User: The target is ribosomal silencing factor RsfS from the Bacteroidota/Chlorobiota group, and the binder is a 71-residue minibinder. The site mixes a greasy, aromatic surface with exposed backbone and scattered acidic side chains. How can one small protein satisfy all of that?
Target sequence: MLASFCAKITEEKLAHEVLILNLTEIEVSPSDYFVICSCDSDVQIAAVVDEIMFECRESDIKKPRVEGLKGGTWVILDFFDVVVHVMHKKARDFYKLEKLWGDAVFSKLSKSGRTITIKNDELKSLLM
Starting binder sequence: MRRRESFAERLLRFFQARAKRGLESEGRSREEIREARSALASVFRYLRRSGKSIIEHFIGLSVALPYQLSQ

Predicted starting complex, target first:
């Protein structure tokens, strides 16, 4: 699955707060999935983006449309069905992107790399 | 093959759908819904013509969304 593939790469490059949003139940959504992650610097953001592009080439995955790389605080990798948001932690905290899509099904990766749906109190805390 | 819409274009459609749903839930008229969707489209055209970033598109469209959806 492309979304979990991208999410694993972001974690391998030490991004944090990595979330997978399933938007498939949302009427008129911009994609089927979002992957959202937080980085500590523009250098780390660039490294995450470069690693995703490298792994796509190695796996014969069509490269995404990349936007926002020059700005360095919020980069979009648009695979059409999946959109990856690589954000500086300050931008992540300020814009709170996940609240706008709070009706999505939220997931995270376990330490073993399995996708775990976020529910109940953890979800409420995330969307506060 | 037909060209796929950009993320910013899909974001506009998302905000327009949210505006419609929110206003319908308040019992607002079809004209009011059309006006809200048109306002979002006008903001999008301004942002696009001005060469604004994807972040600026997100912010501009969010501010133009009817108030009840900002909660």
């Amino acid at each position: 699955m492309l979304a979990s593939f991208c999410a694993k790469i972001t974690e391998e490059k030490l991004a944090h707060e990595v979330l997978i949003l399933n938007l498939t139940e949302i009427e008129v959504s911009p994609s089927d999935y979002f992957v959202i992650c937080s980085c500590d610097s523009d250098v780390q953001i660039a490294a995450v983006v470069d690693e995703i592009m490298f792994e796509c080439r190695e796996s014969d995955i069509k490269k995404p449309r990349v936007e926002g790389l020059k700005g360095g605080t919020w980069v979009i990798l648009d695979f059409f069905d999946v959109v990856v948001h690589v954000m500086h932690k300050k931008a992540r905290d300020f814009y709170k992107l996940e609240k706008l899509w709070g009706d999505a099904v939220f997931s995270k990766l376990s330490k073993s790399g399995r996708t775990i749906t976020i529910k109940n109190d953890e979800l409420k805390s995330l969307l506060m | 093959m037909r060209r796929r819409e950009s993320f910013a274009e899909r974001l506009l459609r998302f905000f327009q759908a949210r505006a419609k749903r929110g206003l319908e839930s308040e019992g607002r008229s079809r004209e009011e819904i059309r006006e809200a969707r048109s306002a979002l489209a006008s903001v999008f055209r301004y942002l696009r013509r001005s060469g604004k970033s994807i972040i600026e598109h997100f912010i501009g469209l969010s501010v133009a969304l009817p108030y009840q959806l900002s909660q």

Model: It needs nonpolar side chains for the greasy surface and well-placed polar or positive ones for the rest. In the starting model, two binder helices share the work. Helix 1 runs past the target's Pro30, Phe80 and Trp101, with Arg10 and Arg18 facing Asp78 and Asp103. Helix 3 lays Ile54, Ile55, Phe58 and Ile59 over a patch that includes Trp74, Ile76 and Tyr95. Structures and outcomes alike come from a prediction model's view of the interface; no experiment has confirmed any of them.

User: Take a design with two edits, leucine 11 to methionine on helix 1 and isoleucine 55 to valine on helix 3. Is the interaction with the target likely to be reinforced?

Model: No, it is likely left as is, so the parent stays the starting design. Leu11 packs against the target's Trp101; Met11 keeps that contact and adds Pro30. Ile55 touches Trp74 and Tyr95, while the shorter Val55 reaches only Trp74. Both swaps keep a nonpolar side chain, which may be why the prediction hardly moves.

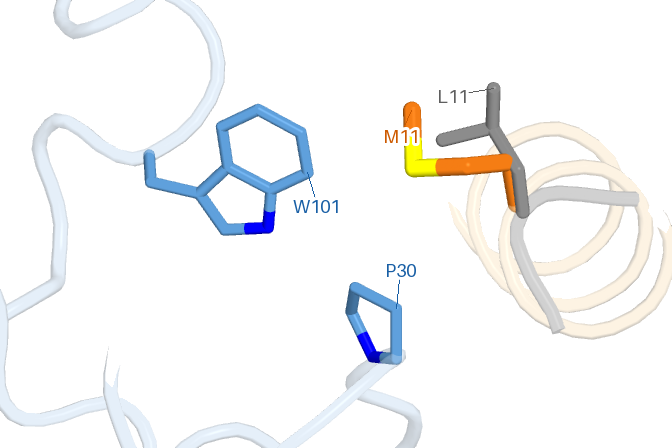
Leucine 11 to methionine, with the old side chain gray, the new one orange, and the target's Pro30 and Trp101 blue. Each close-up shows one of several predicted models, with close polar atoms joined by dashes; only those that persist from model to model count as bonds in the text.

User: Next, phenylalanine 14 to leucine, in the middle of helix 1. Is this variant predicted to be better, worse, or the same as the parent for binding the target?

Model: Worse, by a large predicted margin, and the parent is kept. Phe14 lies against the target's Pro30, Leu100 and Trp101. With Leu14 the model no longer places the binder confidently, so no new contacts can be read. Leucine is still nonpolar but smaller and without an aromatic ring, so it probably fills this spot less well.

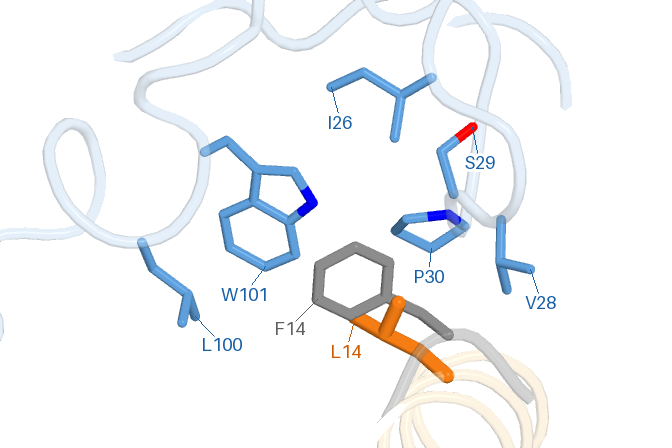
Phenylalanine 14 to leucine, shown with the target's Ile26, Val28, Ser29, Pro30, Leu100 and Trp101.

User: Would a design with arginine 10 to valine and phenylalanine 14 to methionine be preferred over the parent for engaging the target?

Model: No, the parent is predicted to bind far better, and it remains. Arg10 forms a salt bridge with the target's Asp78 and hydrogen bonds to the backbone of Pro30 and Phe80. Val10 can do neither with its side chain, and packs on Val28, Ser29 and Pro30 instead. Met14 keeps only Trp101, and the whole binder shifts. Losing the charge at position 10 likely hurts, but the two edits came together, so their shares can't be separated.

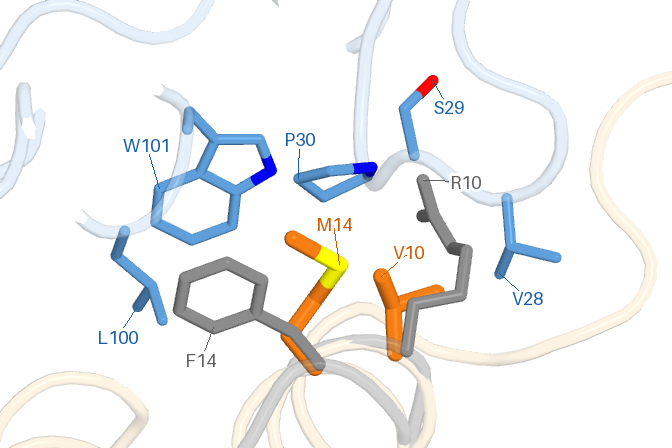
Arginine 10 to valine and phenylalanine 14 to methionine, with the old binder laid onto the new pose, near the target's Val28, Ser29, Pro30, Leu100 and Trp101.

User: After phenylalanine 7 to serine and arginine 13 to leucine, both on helix 1, is the binder predicted to bind the target more or less avidly?

Model: Less avidly, it seems, with a large predicted drop; the parent is unchanged. Phe7 packs among the target's Pro30, Phe34, Val83 and His85, whereas Arg13 makes only marginal contact with Val28. Neither new side chain gets a reliable placement. Serine is small and polar, a likely poor match for that mostly nonpolar spot, though the paired edit leaves some doubt.

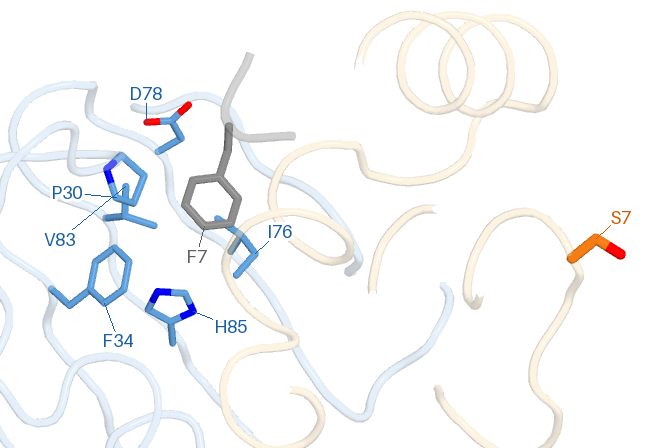
Phenylalanine 7 to serine, with the variant laid onto the earlier design's pose, near the target's Pro30, Phe34, Ile76, Asp78, Val83 and His85.

User: Now helix 3: phenylalanine 58 to tryptophan. Is the interaction likely to be reinforced by this edit?

Model: No, it is likely undermined, and the parent stays. Phe58 touches the target's Trp74, Tyr95, Leu97, Leu100 and Trp101. Trp58 keeps all of these except Tyr95, while the binder's Leu11 loses its contact with Trp101. The larger side chain may crowd its surroundings.

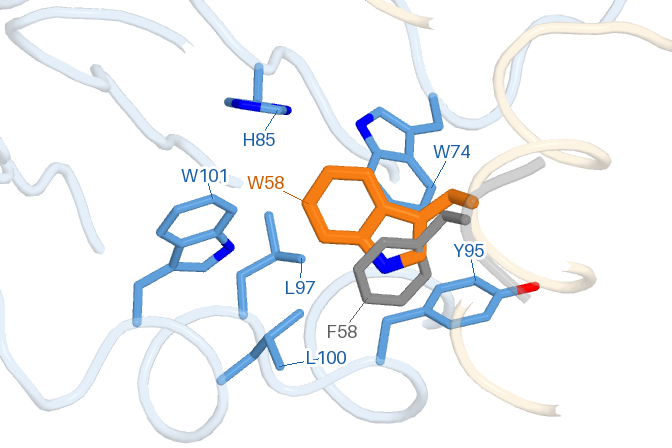
Phenylalanine 58 to tryptophan, shown with the target's Trp74, His85, Tyr95, Leu97, Leu100 and Trp101.

User: Can you tell me whether alanine 17 to isoleucine, further along helix 1, is predicted to be better, worse, or the same as the parent?

Model: Worse, and by a wide predicted margin; the parent holds. Ala17 packs on the target's Val28, and so does Ile17. What disappears is the hydrogen bond from Arg18 to the backbone of Leu100. A plausible reading is that the space beside Val28 suits a small side chain and the added bulk disturbs the fit.

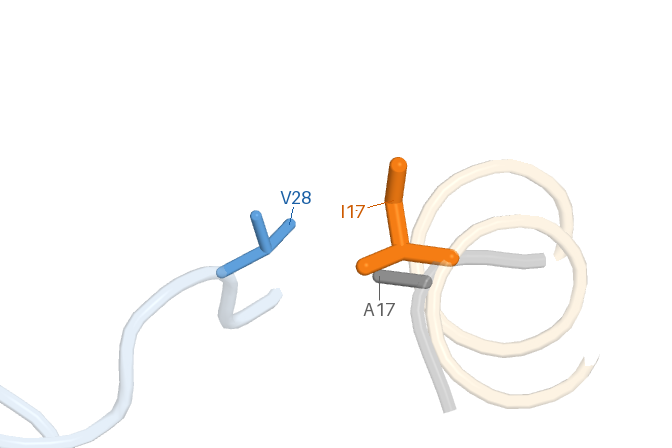
Alanine 17 to isoleucine, shown with the target's Val28.

User: Would arginine 10 to glutamine, on its own, be preferred over the parent?

Model: No, the parent is predicted to bind far better and is carried on. Arg10 pairs with Asp78 of the target and hydrogen bonds to the backbone of Pro30 and Phe80. Glutamine is polar but uncharged, so it cannot form that salt bridge, and the model finds no reliable arrangement for the variant. The lost charge is the likeliest reason.

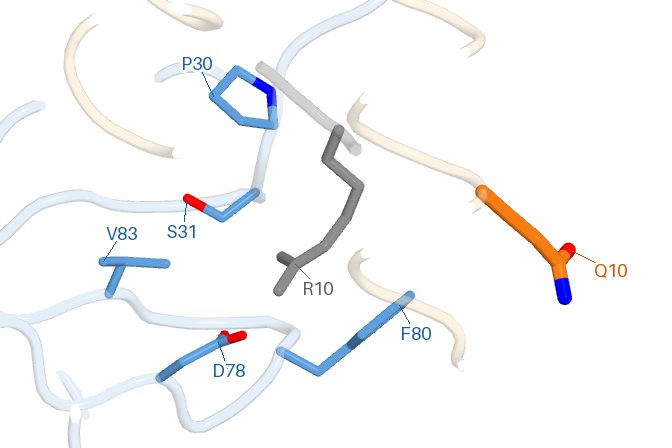
Arginine 10 to glutamine, with the variant laid onto the earlier design's pose, near the target's Pro30, Ser31, Asp78, Phe80 and Val83.

User: After phenylalanine 15 to valine, next door to Phe14, is the binder expected to bind more or less avidly?

Model: Apparently neither; predicted binding looks unchanged, and the parent stays. Phe15 touches only the target's Leu100, and Val15 has no lasting contact. Arg18 again loses its hydrogen bond to the backbone of Leu100, so that loss alone need not be costly. Phe15 seems to add little, unlike its neighbor.

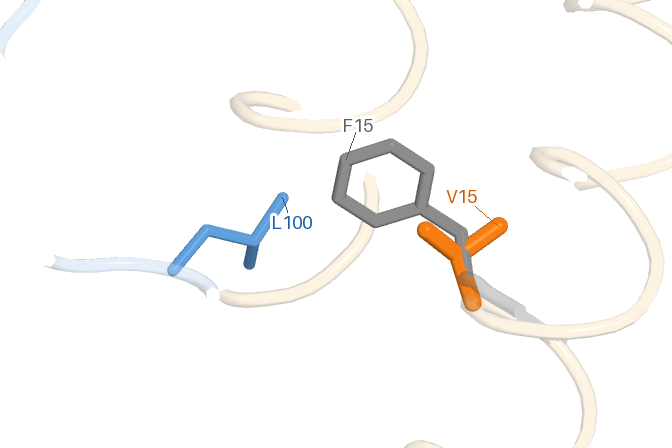
Phenylalanine 15 to valine, shown with the target's Leu100.

User: Consider arginine 4 to isoleucine, in the loop before helix 1, together with arginine 10 to phenylalanine. Is the interaction likely to be reinforced?

Model: No, it is likely undermined, and severely; the parent remains. Arg4 packs on the target's Phe80, and Arg10 has its salt bridge and backbone hydrogen bonds. Both replacements are uncharged and nonpolar, and neither is placed with confidence. Phenylalanine brings size but cannot pair with Asp78, a likely part of the problem, though Ile4 may contribute too.

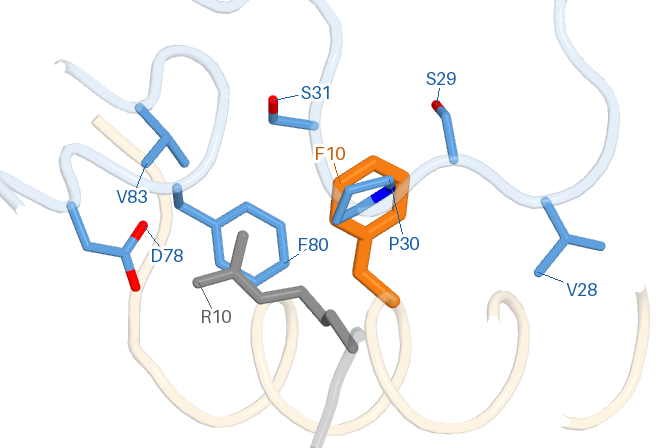
Arginine 10 to phenylalanine, with the variant laid onto the earlier design's pose, near the target's Val28, Ser29, Pro30, Ser31, Asp78, Phe80 and Val83.

User: And arginine 10 to asparagine: is it predicted to be better, worse, or the same as the parent?

Model: Worse, again with a large predicted loss, so the parent is kept. Asparagine is shorter than arginine and carries no charge, so the salt bridge to the target's Asp78 is gone. No trustworthy contacts replace it. As with glutamine, polarity alone seems not to be enough here.

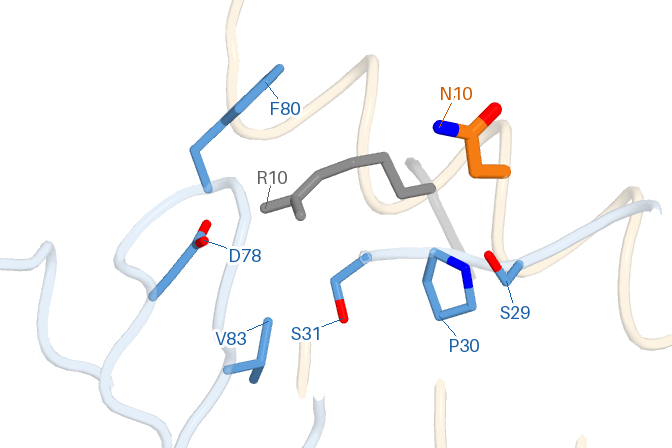
Arginine 10 to asparagine, shown with the target's Ser29, Pro30, Ser31, Asp78, Phe80 and Val83.

User: Would a design with isoleucine 54 to phenylalanine and isoleucine 59 to proline, both on helix 3, be preferred?

Model: No, the parent is predicted to bind better, and it stays. Ile54 packs on the target's Ile76, but Phe54 keeps no lasting contact; Ile55 picks up Ile76 instead. Pro59 still touches Tyr95, as Ile59 does. The binder's Arg3 also comes close to the target's Arg65, a pairing of like charges. Phe54's lost contact may matter, but the pair can't be untangled.

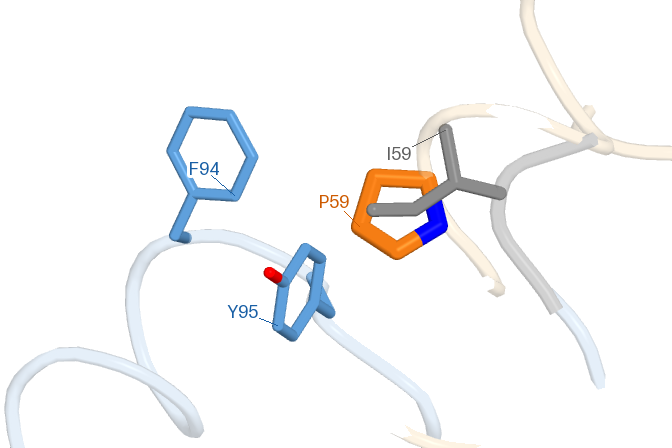
Isoleucine 59 to proline, shown with the target's Phe94 and Tyr95.

User: After arginine 4 to serine and alanine 17 to leucine, is the binder predicted to bind more or less avidly?

Model: Less avidly, it seems from the prediction, and the parent is retained. Ser4 gives up Arg4's packing on the target's Phe80, though its backbone hydrogen bonds to Arg65. Arg3 takes over at Phe80 and forms a salt bridge with Asp81. Leu17 packs on Glu27 as well as Val28. The added contacts don't explain the predicted loss; extra bulk at position 17 is a possible cause, but Ser4 could share the blame.

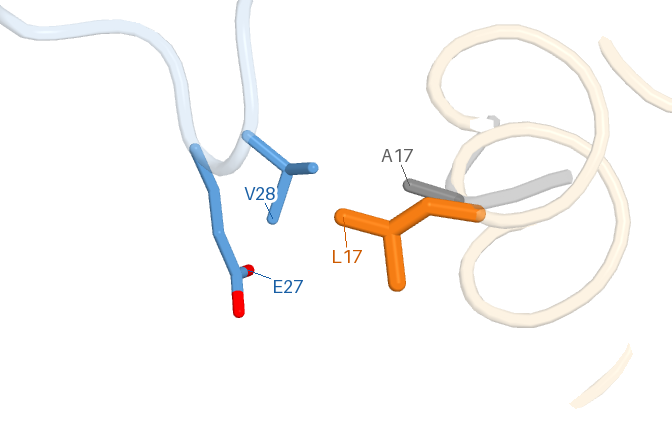
Alanine 17 to leucine, shown with the target's Glu27 and Val28.

User: Now phenylalanine 7 to leucine on helix 1, with phenylalanine 58 to isoleucine on helix 3. Is the interaction likely to be reinforced?

Model: Yes, likely reinforced, and this design becomes the new parent. Leu7 keeps the target's Val83 and gains Asp78, but leaves Pro30, Phe34 and His85. Ile58 keeps only Trp74 of Phe58's five contacts. Elsewhere, Leu11 adds Pro30 and Ser62 reaches Leu100. The direct contacts shrink overall, so they don't explain the predicted gain. Perhaps the smaller nonpolar side chains fit with less crowding, but neither edit can claim the credit alone.

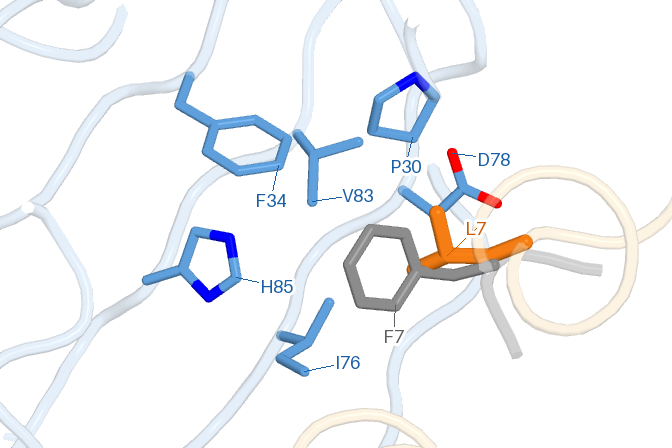
Phenylalanine 7 to leucine, shown with the target's Pro30, Phe34, Ile76, Asp78, Val83 and His85.

User: From that parent, take phenylalanine 14 to tyrosine and isoleucine 55 to phenylalanine. Is the result predicted to be better, worse, or the same?

Model: Worse, by a large predicted margin; the parent with Leu7 and Ile58 stays. Tyr14 keeps Phe14's contacts with the target's Pro30 and Trp101 and adds a hydrogen bond to Trp101. Phe55 spreads from Trp74 to Phe34, Ile76, His85, Leu97 and Trp101 as well. Meanwhile Ile54 loses Glu67 and Ile76, and Ile58 loses Trp74. The bulky Phe55 may displace its neighbors, but Tyr14 can't be ruled out as a cause.

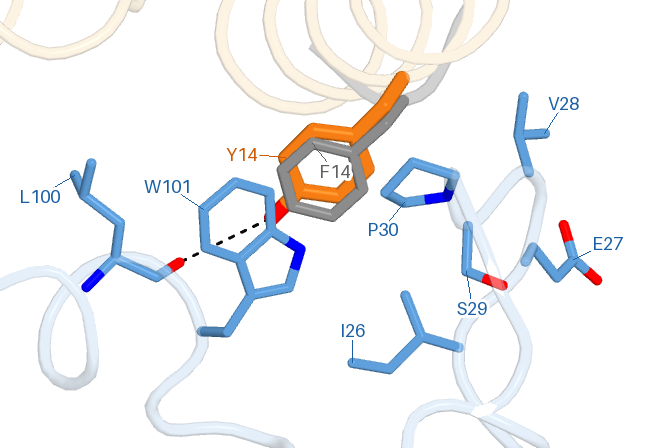
Phenylalanine 14 to tyrosine, shown with the target's Ile26, Glu27, Val28, Ser29, Pro30, Leu100 and Trp101.

User: Would isoleucine 55 to proline be preferred over the parent?

Model: Yes, it is predicted to bind better, and it becomes the parent. Ile55 packs on the target's Trp74 alone; Pro55 touches Gly68, Leu69, Trp74 and Ile76. Ile54 also gains a backbone hydrogen bond to Glu67, and Glu56 packs on Leu69. Proline is often unwelcome within a helix, yet here the compact nonpolar side chain seems to suit the surface.

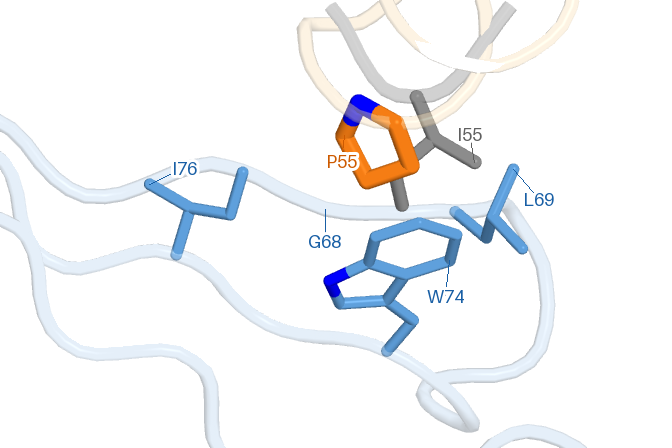
Isoleucine 55 to proline, shown with the target's Gly68, Leu69, Trp74 and Ile76.

User: With Pro55 in place, is glycine 60 to valine on helix 3 predicted to give more or less avid binding?

Model: Apparently neither; predicted binding looks unchanged, and the parent stays. Neither Gly60 nor Val60 has a lasting contact with the target, which fits the flat result.

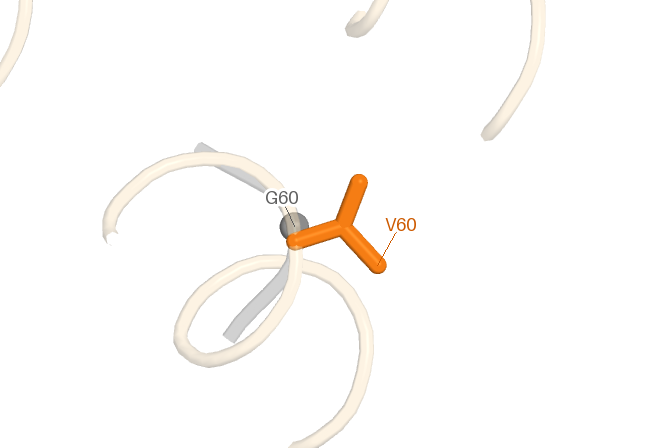
Glycine 60 to valine, with no target residue close enough to be drawn.

User: Which design ends up best?

Model: The best is the parent carrying Leu7, Pro55 and Ile58, predicted to be far better than the start.
Final binder sequence: MRRRESLAERLLRFFQARAKRGLESEGRSREEIREARSALASVFRYLRRSGKSIPEHIIGLSVALPYQLSQ

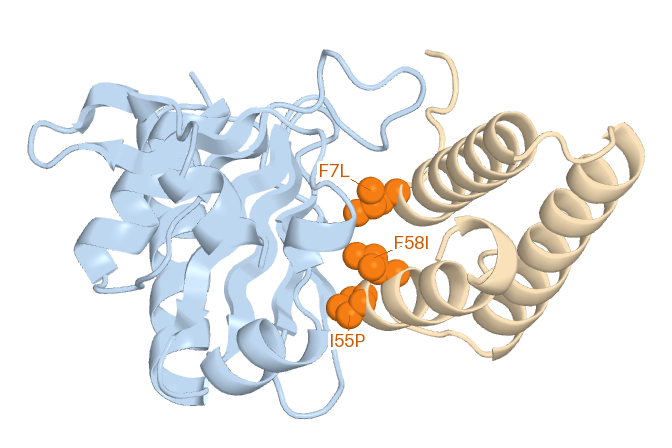
The whole final complex, with the target pale blue, the binder pale orange, and side chains that differ from the start as orange spheres.

User: So what does this target want from a binder?

Model: The predictions favor keeping arginine at position 10, where it meets the target's Asp78 and the backbone of Pro30 and Phe80. Glutamine and asparagine each score far worse there alone, as do valine and phenylalanine in pairs. The predictions also favor phenylalanine at 14, against Pro30 and Trp101: leucine alone is far worse, while the methionine and tyrosine results are clouded by partner edits. Position 17, beside Val28, appears to want a small side chain; isoleucine looks clearly costly, leucine less certainly so.

Near Val83, position 7 seems to suit a nonpolar side chain, with leucine favored over serine, though both came in pairs. On helix 3, proline at 55 is the clearest predicted gain, lying over Gly68, Leu69, Trp74 and Ile76. At 58, tryptophan is disfavored, and isoleucine is predicted to do well alongside Leu7. Positions 15 and 60 look tolerant of valine. Above all, the predictions favor keeping the charge at 10 and avoiding bulk at 17. They also warn against judging a design by its number of contacts: some edits gain contacts and are still predicted to bind worse.